User: The target is a bacterial antibiotic biosynthesis monooxygenase, and the binder is a nanobody. Where do they meet?

Target sequence: MLAVFAKCIVQKGQEGEFLKLAHALAEKSREEAKNVSYDVLTDPQGTDNAYYFLEKWQDKAGLDLHMQQQYFVDTIAAVGKISEGDLEIHLYETV

Starting nanobody: QVQLVESGGGLVQAGGSLRLSCTASGRIIKIYFMAWFRQAPGKEREFLATVITATDDKYYMDSVKGRFTISRDKGKNTVYLQMDSLKPEDTAVYYCTALAESRIIINYWGQGTQVTVSS

This is the structural model for those sequences.
């Protein structure tokens, strides 16, 4: 099983728009056959404009297909208008 | 690590054309999609177009549809933006992005290339 942890820094004042996009992305992602879970996170002790994605996928092929879906690409483009820095996506395997 | 380098920017008269290119280099396992953005001074960053590498499917914002064409060289990690019928309001720094895997997956941003359209 593949675990995903991703971080996005959002421009100040754009947090509401980001959460709308992120929750829609999570909802669509959970509909994919190989998605196990998809959560949007904040760090209550961190900065108020940093958000995270915690995901599980059955395998890498499932994740690769997800990242080539039009709704994912559209969301990354929309987030790109309101984000700071690079989106970083870290991959782990469950043991 | 992956690096994106844009080129092809410059000064052009209104009604003219430019072709931008962007090449991804480094330790690349896979590129999922590549995209173009722009930002004019004092304005918000604007998404323009994207191409999905596996399918060659393309998507454009309405503001540039019909004037701009995204394409890629399927044998290379290179994306192009053909810009036709340029207007002064197209003046901006143009950025290439790529969602790419090396050791991790990052949505990389290039340093940008200046496009200036004179009236």
């Amino acid at each position: 099983m593949l675990a995903v942890f991703a971080k996005c820094i959002v421009q100040k004042g754009q947090e509401g728009e980001f959460l709308k996009l992120a929750h829609a992305l999570a909802e669509k992602s959970r509909e994919e056959a190989k998605n196990v879970s998809y959560d949007v996170l904040t760090d209550p002790q961190g900065t108020d404009n940093a958000y995270y994605f915690l995901e599980k996928w059955q395998d890498k092929a499932g994740l690769d297909l997800h990242m080539q879906q039009q709704y994912f690409v559209d969301t990354i483009a929309a987030v790109g208008k309101i984000s700071e820095g690079d989106l970083e996506i870290h991959l782990y395997e469950t043991v | 690590q992956v690096q994106l380098v844009e080129s092809g920017g410059g000064l052009v008269q209104a009604g003219g054309s430019l072709r931008l290119s962007c090449t991804a280099s480094g330790r690349i396992i896979k590129i999922y999609f590549m995209a173009w953005f722009r930002q004019a001074p004092g304005k918000e960053r604007e998404f323009l177009a994207t191409v999905i590498t596996a399918t060659d499917d393309k998507y454009y914002m309405d503001s540039v549809k019909g004037r701009f064409t995204i394409s890629r060289d399927k044998g290379k990690n290179t994306v192009y933006l053909q810009m036709d019928s340029l207007k002064p309001e197209d003046t901006a720094v143009y950025y290439c992005t790529a969602l790419a895997e090396s050791r991790i997956i990052i949505n990389y941003w290039g340093q940008g290339t200046q496009v200036t359209v004179s009236s």

Expert: The site combines a helical stretch of the target, K60 to K81, with a strand, L87 to L91. The nanobody's CDR1, CDR2 and framework cover the helices, while CDR3 pairs with the strand. Numbering is sequential along each chain, with no antibody scheme. All structures here are computed models, and every outcome is a prediction drawn from them.

User: What do the nanobody replacements Y32W and I105V do together?

Expert: The design ranks far worse, with no reliable pose. Originally, Y32 hydrogen-bonds to target K60 and D64, and I105 lies against target M67, I89 and L91. Either replacement could be responsible.

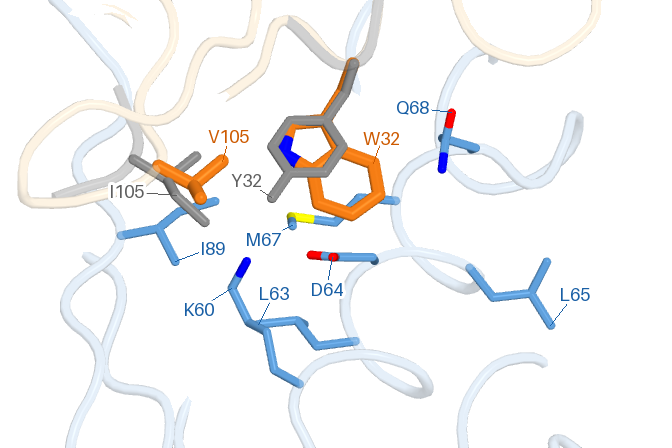
Y32W and I105V laid onto the earlier pose near K60, D64, M67 and I89, with old side chains gray, new ones orange and target residues blue. Dashes in these pictures mark polar contacts in a single prediction; the text counts only contacts that most of the models share.

User: And F33L with N107Y?

Expert: Predicted affinity falls. In CDR1, F33 touches target F72, V73 and I76, whereas leucine reaches only V73. In CDR3, Y107 keeps the backbone hydrogen bond to target L87 and adds contact with I76. Their effects cannot be separated.

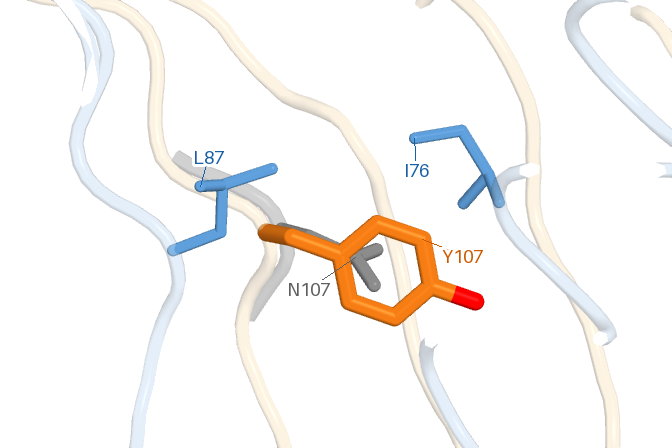
N107Y beside target I76 and L87.

User: What about L99I in CDR3?

Expert: It is a far poorer predicted binder. L99 rests against target M67 and F72, while the isoleucine version has no dependable pose. Branching nearer the backbone may fit badly here.

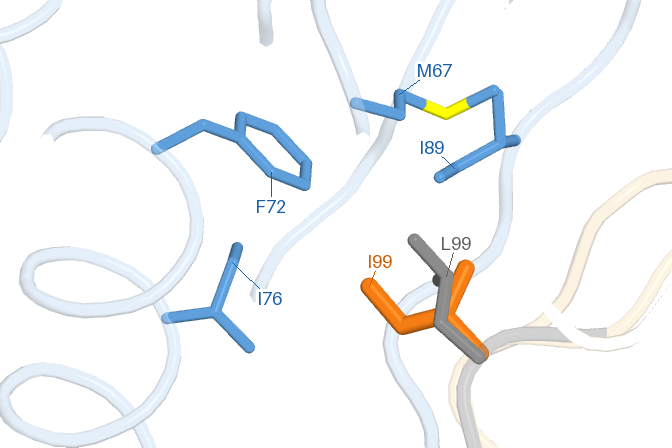
L99I near target M67 and F72.

User: How does N107S fare?

Expert: It ranks worse. Serine only grazes target I76, D86 and L87, and the backbone bond to L87 disappears, suggesting looser strand pairing.

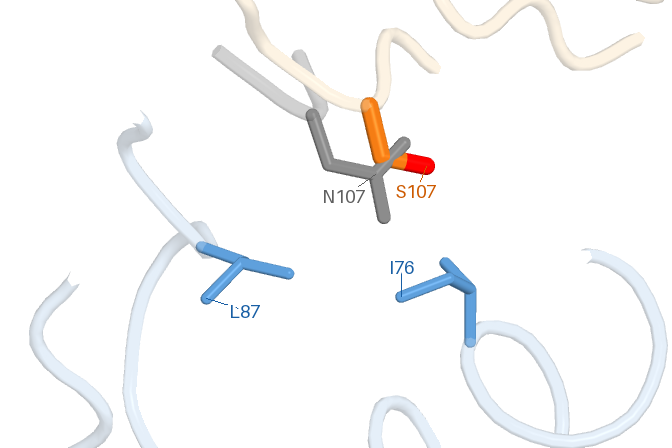
N107S near target I76 and L87.

User: What about I104H, also in CDR3?

Expert: Predicted affinity rises, making this the best design so far. Both side chains lie against target H90, so the contacts leave the gain unexplained, though a polar ring may suit that neighbor.

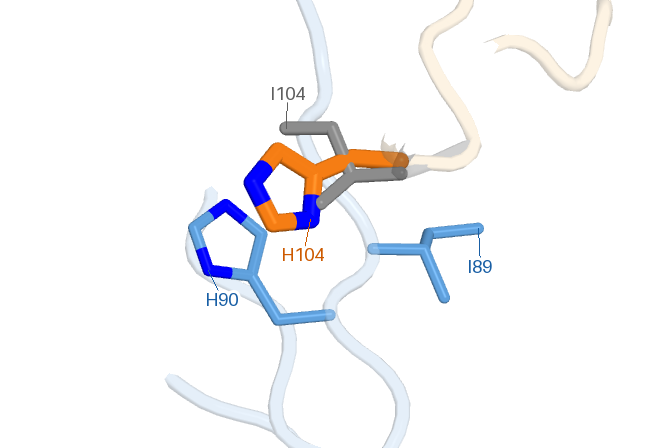
I104H beside target I89 and H90.

User: From there, what if H104I comes with I106T?

Expert: The design ranks worse, so H104 and I106 stay. I104 touches target E88 as well as H90. T106 trades contact with target D86 and E88 for a hydrogen bond to the L87 backbone. Elsewhere, nanobody K30 loses its salt bridge to target D64, and F37 leaves target A77 and G80.

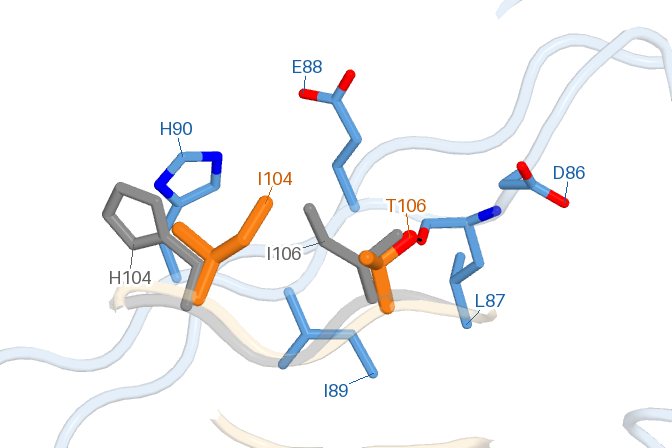
H104I and I106T along target D86 to H90.

User: And Y32N with F33Y?

Expert: Predicted affinity falls sharply, and no trustworthy pose emerges. Asparagine may be too short to reach target D64 and M67 as Y32 does, or the hydroxyl at 33 may suit the nonpolar F72, V73 and I76 poorly.

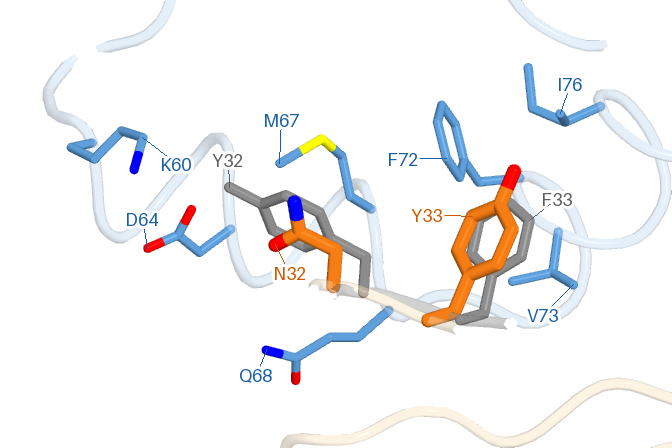
Y32N and F33Y near target D64, M67, F72 and V73.

User: What does N107W do?

Expert: It ranks far worse. Tryptophan keeps the backbone bond and adds contact with target I76, G80 and L87, but nanobody F33, I106 and W109 lose touch with target F72, D86 and G80, respectively. Its bulk may displace its neighbors.

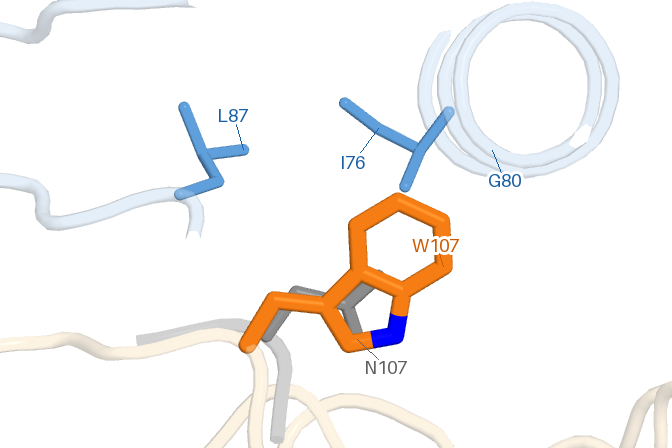
N107W among target I76, G80 and L87.

User: How about F33I?

Expert: This is a better predicted binder and becomes the best design so far. Isoleucine gives up target I76 but keeps F72 and V73. Amid other shifts, nanobody Y32 hydrogen-bonds to target K60 and H104 to the L91 backbone. A compact, branched side chain may let the loops settle more favorably.

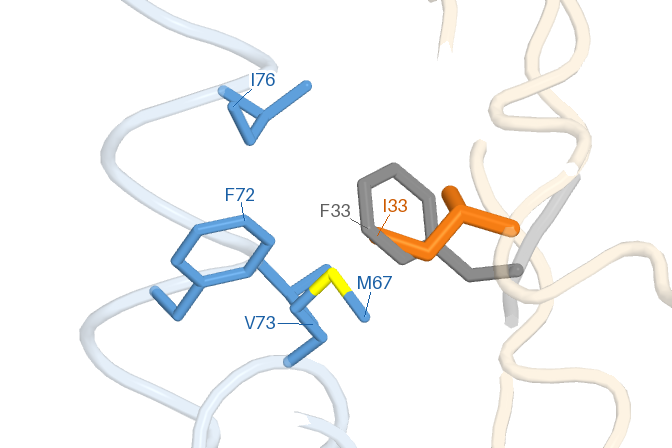
F33I beside target F72, V73 and I76.

User: And N107W with I33 in place?

Expert: Again it is predicted to be very harmful. It adds contact with target I76 and retains the L87 bond, but nanobody H104 loses its bond to L91, and R45 and F47 lose contact with target K81.

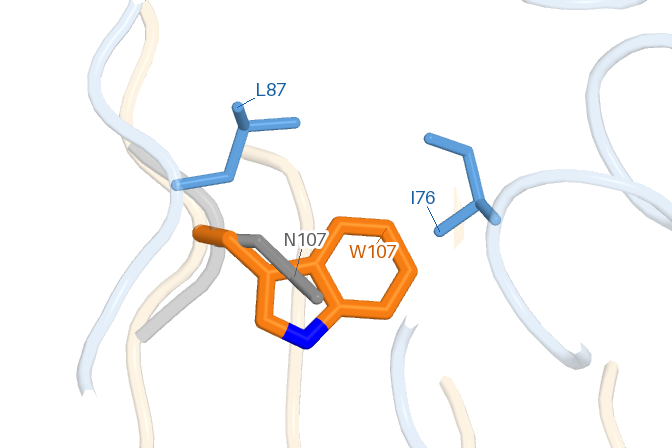
N107W beside target I76 and L87.

User: What about Y32R with I52F?

Expert: The design ranks far worse and cannot be placed with confidence. The pair removes the tyrosine bonded to target K60 and D64, and enlarges the CDR2 residue against V73. Repulsion from K60 or crowding at V73 could contribute.

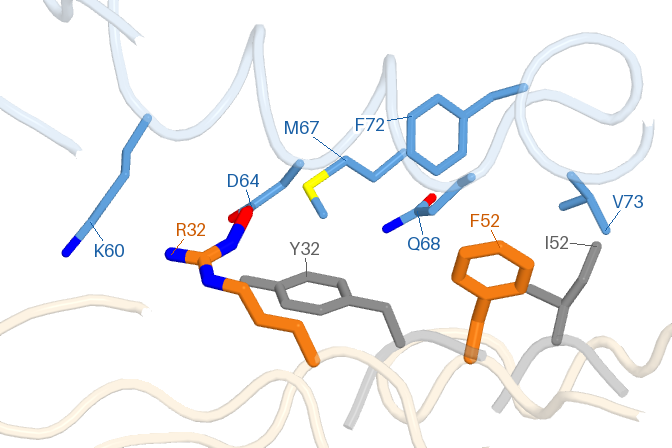
Y32R and I52F near target K60, D64 and V73.

User: What does H104I do alone?

Expert: Predicted affinity drops steeply. Isoleucine still touches target H90 but loses histidine's contact with L91 and its hydrogen bond to that backbone. A nonpolar side chain cannot make that bond, which plausibly explains the loss.

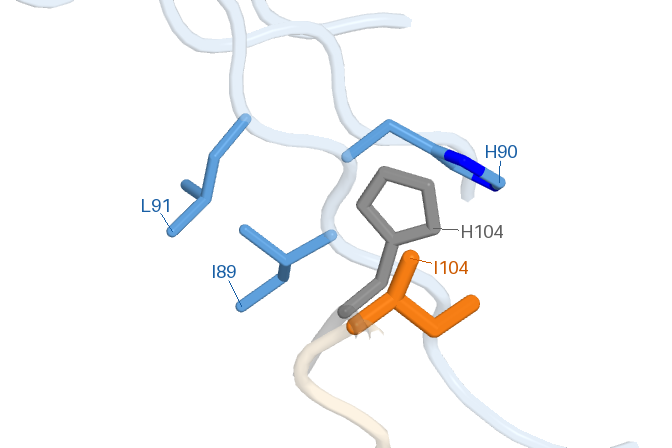
H104I beside target H90 and L91.

User: And L99K?

Expert: It is a far poorer predicted binder, without a credible pose. L99 sits against target F72, where burying a charge is probably costly. Since isoleucine also fares badly, shape seems to matter too.

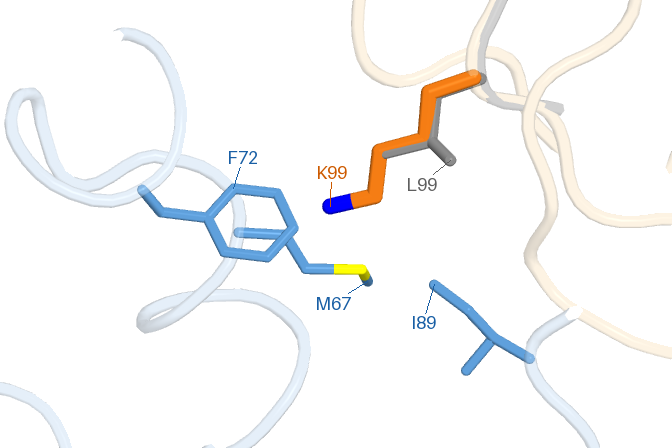
L99K laid onto the earlier pose near target M67, F72 and I89.

User: How does I106N fare?

Expert: It ranks far worse. Asparagine keeps contact with target E88 but loses D86, and nanobody H104 loses its bond to L91. Isoleucine may help hold CDR3 in a strand-like shape.

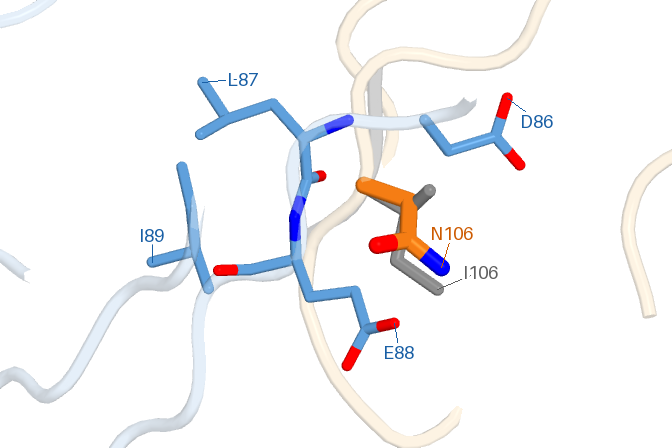
I106N beside target D86 and E88.

User: What about I52V with Y108R?

Expert: The pair is predicted to be helpful, giving a new best design so far. V52 keeps contact with target V73, which nanobody Y59 now also touches. Where Y108 only brushes target D86, arginine forms a salt bridge with it. That charge pairing is a plausible cause, but neither replacement appears alone.

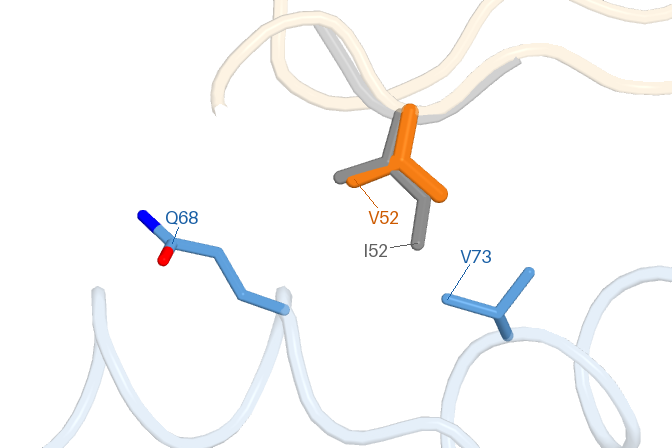
I52V near target Q68 and V73.

User: And I105R with N107I?

Expert: Predicted affinity falls. Both keep their backbone bonds, and I107 adds contact with target I76 and L87. R105 forms a salt bridge with target D64 but approaches the positive K60. Nanobody K30 loses its bridge to D64 and Y32 its bond to K60, so arginine may be competing with existing partners.

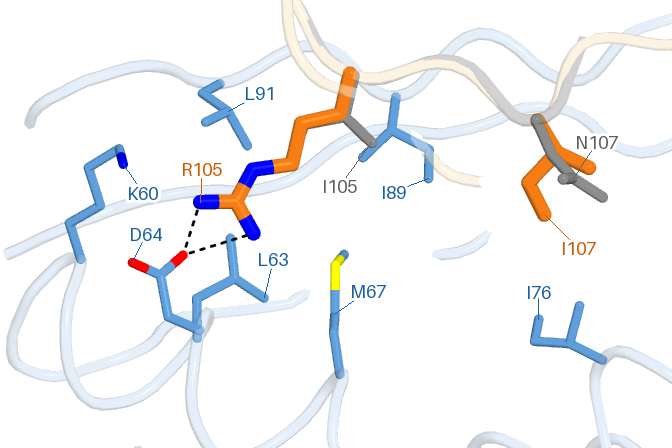
I105R and N107I near target K60, D64, M67 and I76.

User: Which design is best overall?

Expert: The one carrying F33I, I52V, I104H and Y108R. It ranks far better than the start, with a confidently predicted interface.

Final nanobody: QVQLVESGGGLVQAGGSLRLSCTASGRIIKIYIMAWFRQAPGKEREFLATVVTATDDKYYMDSVKGRFTISRDKGKNTVYLQMDSLKPEDTAVYYCTALAESRHIINRWGQGTQVTVSS

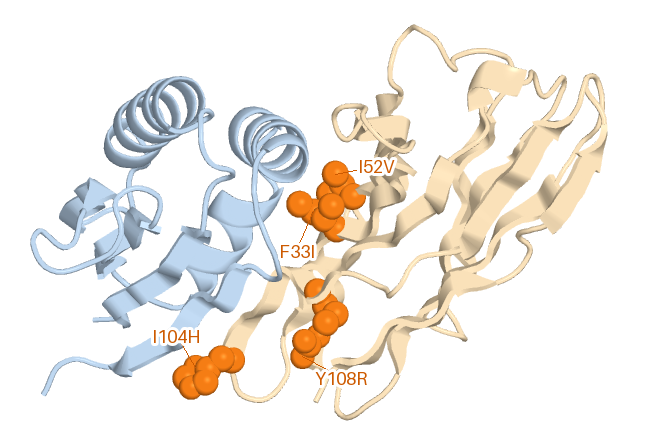
The final complex, with the target pale blue, the nanobody pale orange and side chains differing from the start as orange spheres.

User: What does this target want from a binder?

Expert: The predictions favor nonpolar side chains of particular shapes against target F72 and V73, with isoleucine at nanobody 33 and leucine at 99. Along the target strand, they favor backbone pairing through I105 and N107, isoleucine at 106, and histidine at 104 beside H90 and L91. V52 against target V73 and R108 opposite D86 are supported only as a pair.

The best model also keeps nanobody K30, Y32 and E101 around target K60 and D64, with framework F37, R45, F47 and W109 covering the region from A77 to D86, though none is replaced alone.

The predictions argue against isoleucine or lysine at 99, asparagine at 106, and serine or tryptophan at 107. Extra contact at one position is no guarantee of higher predicted affinity, especially when neighboring residues lose theirs.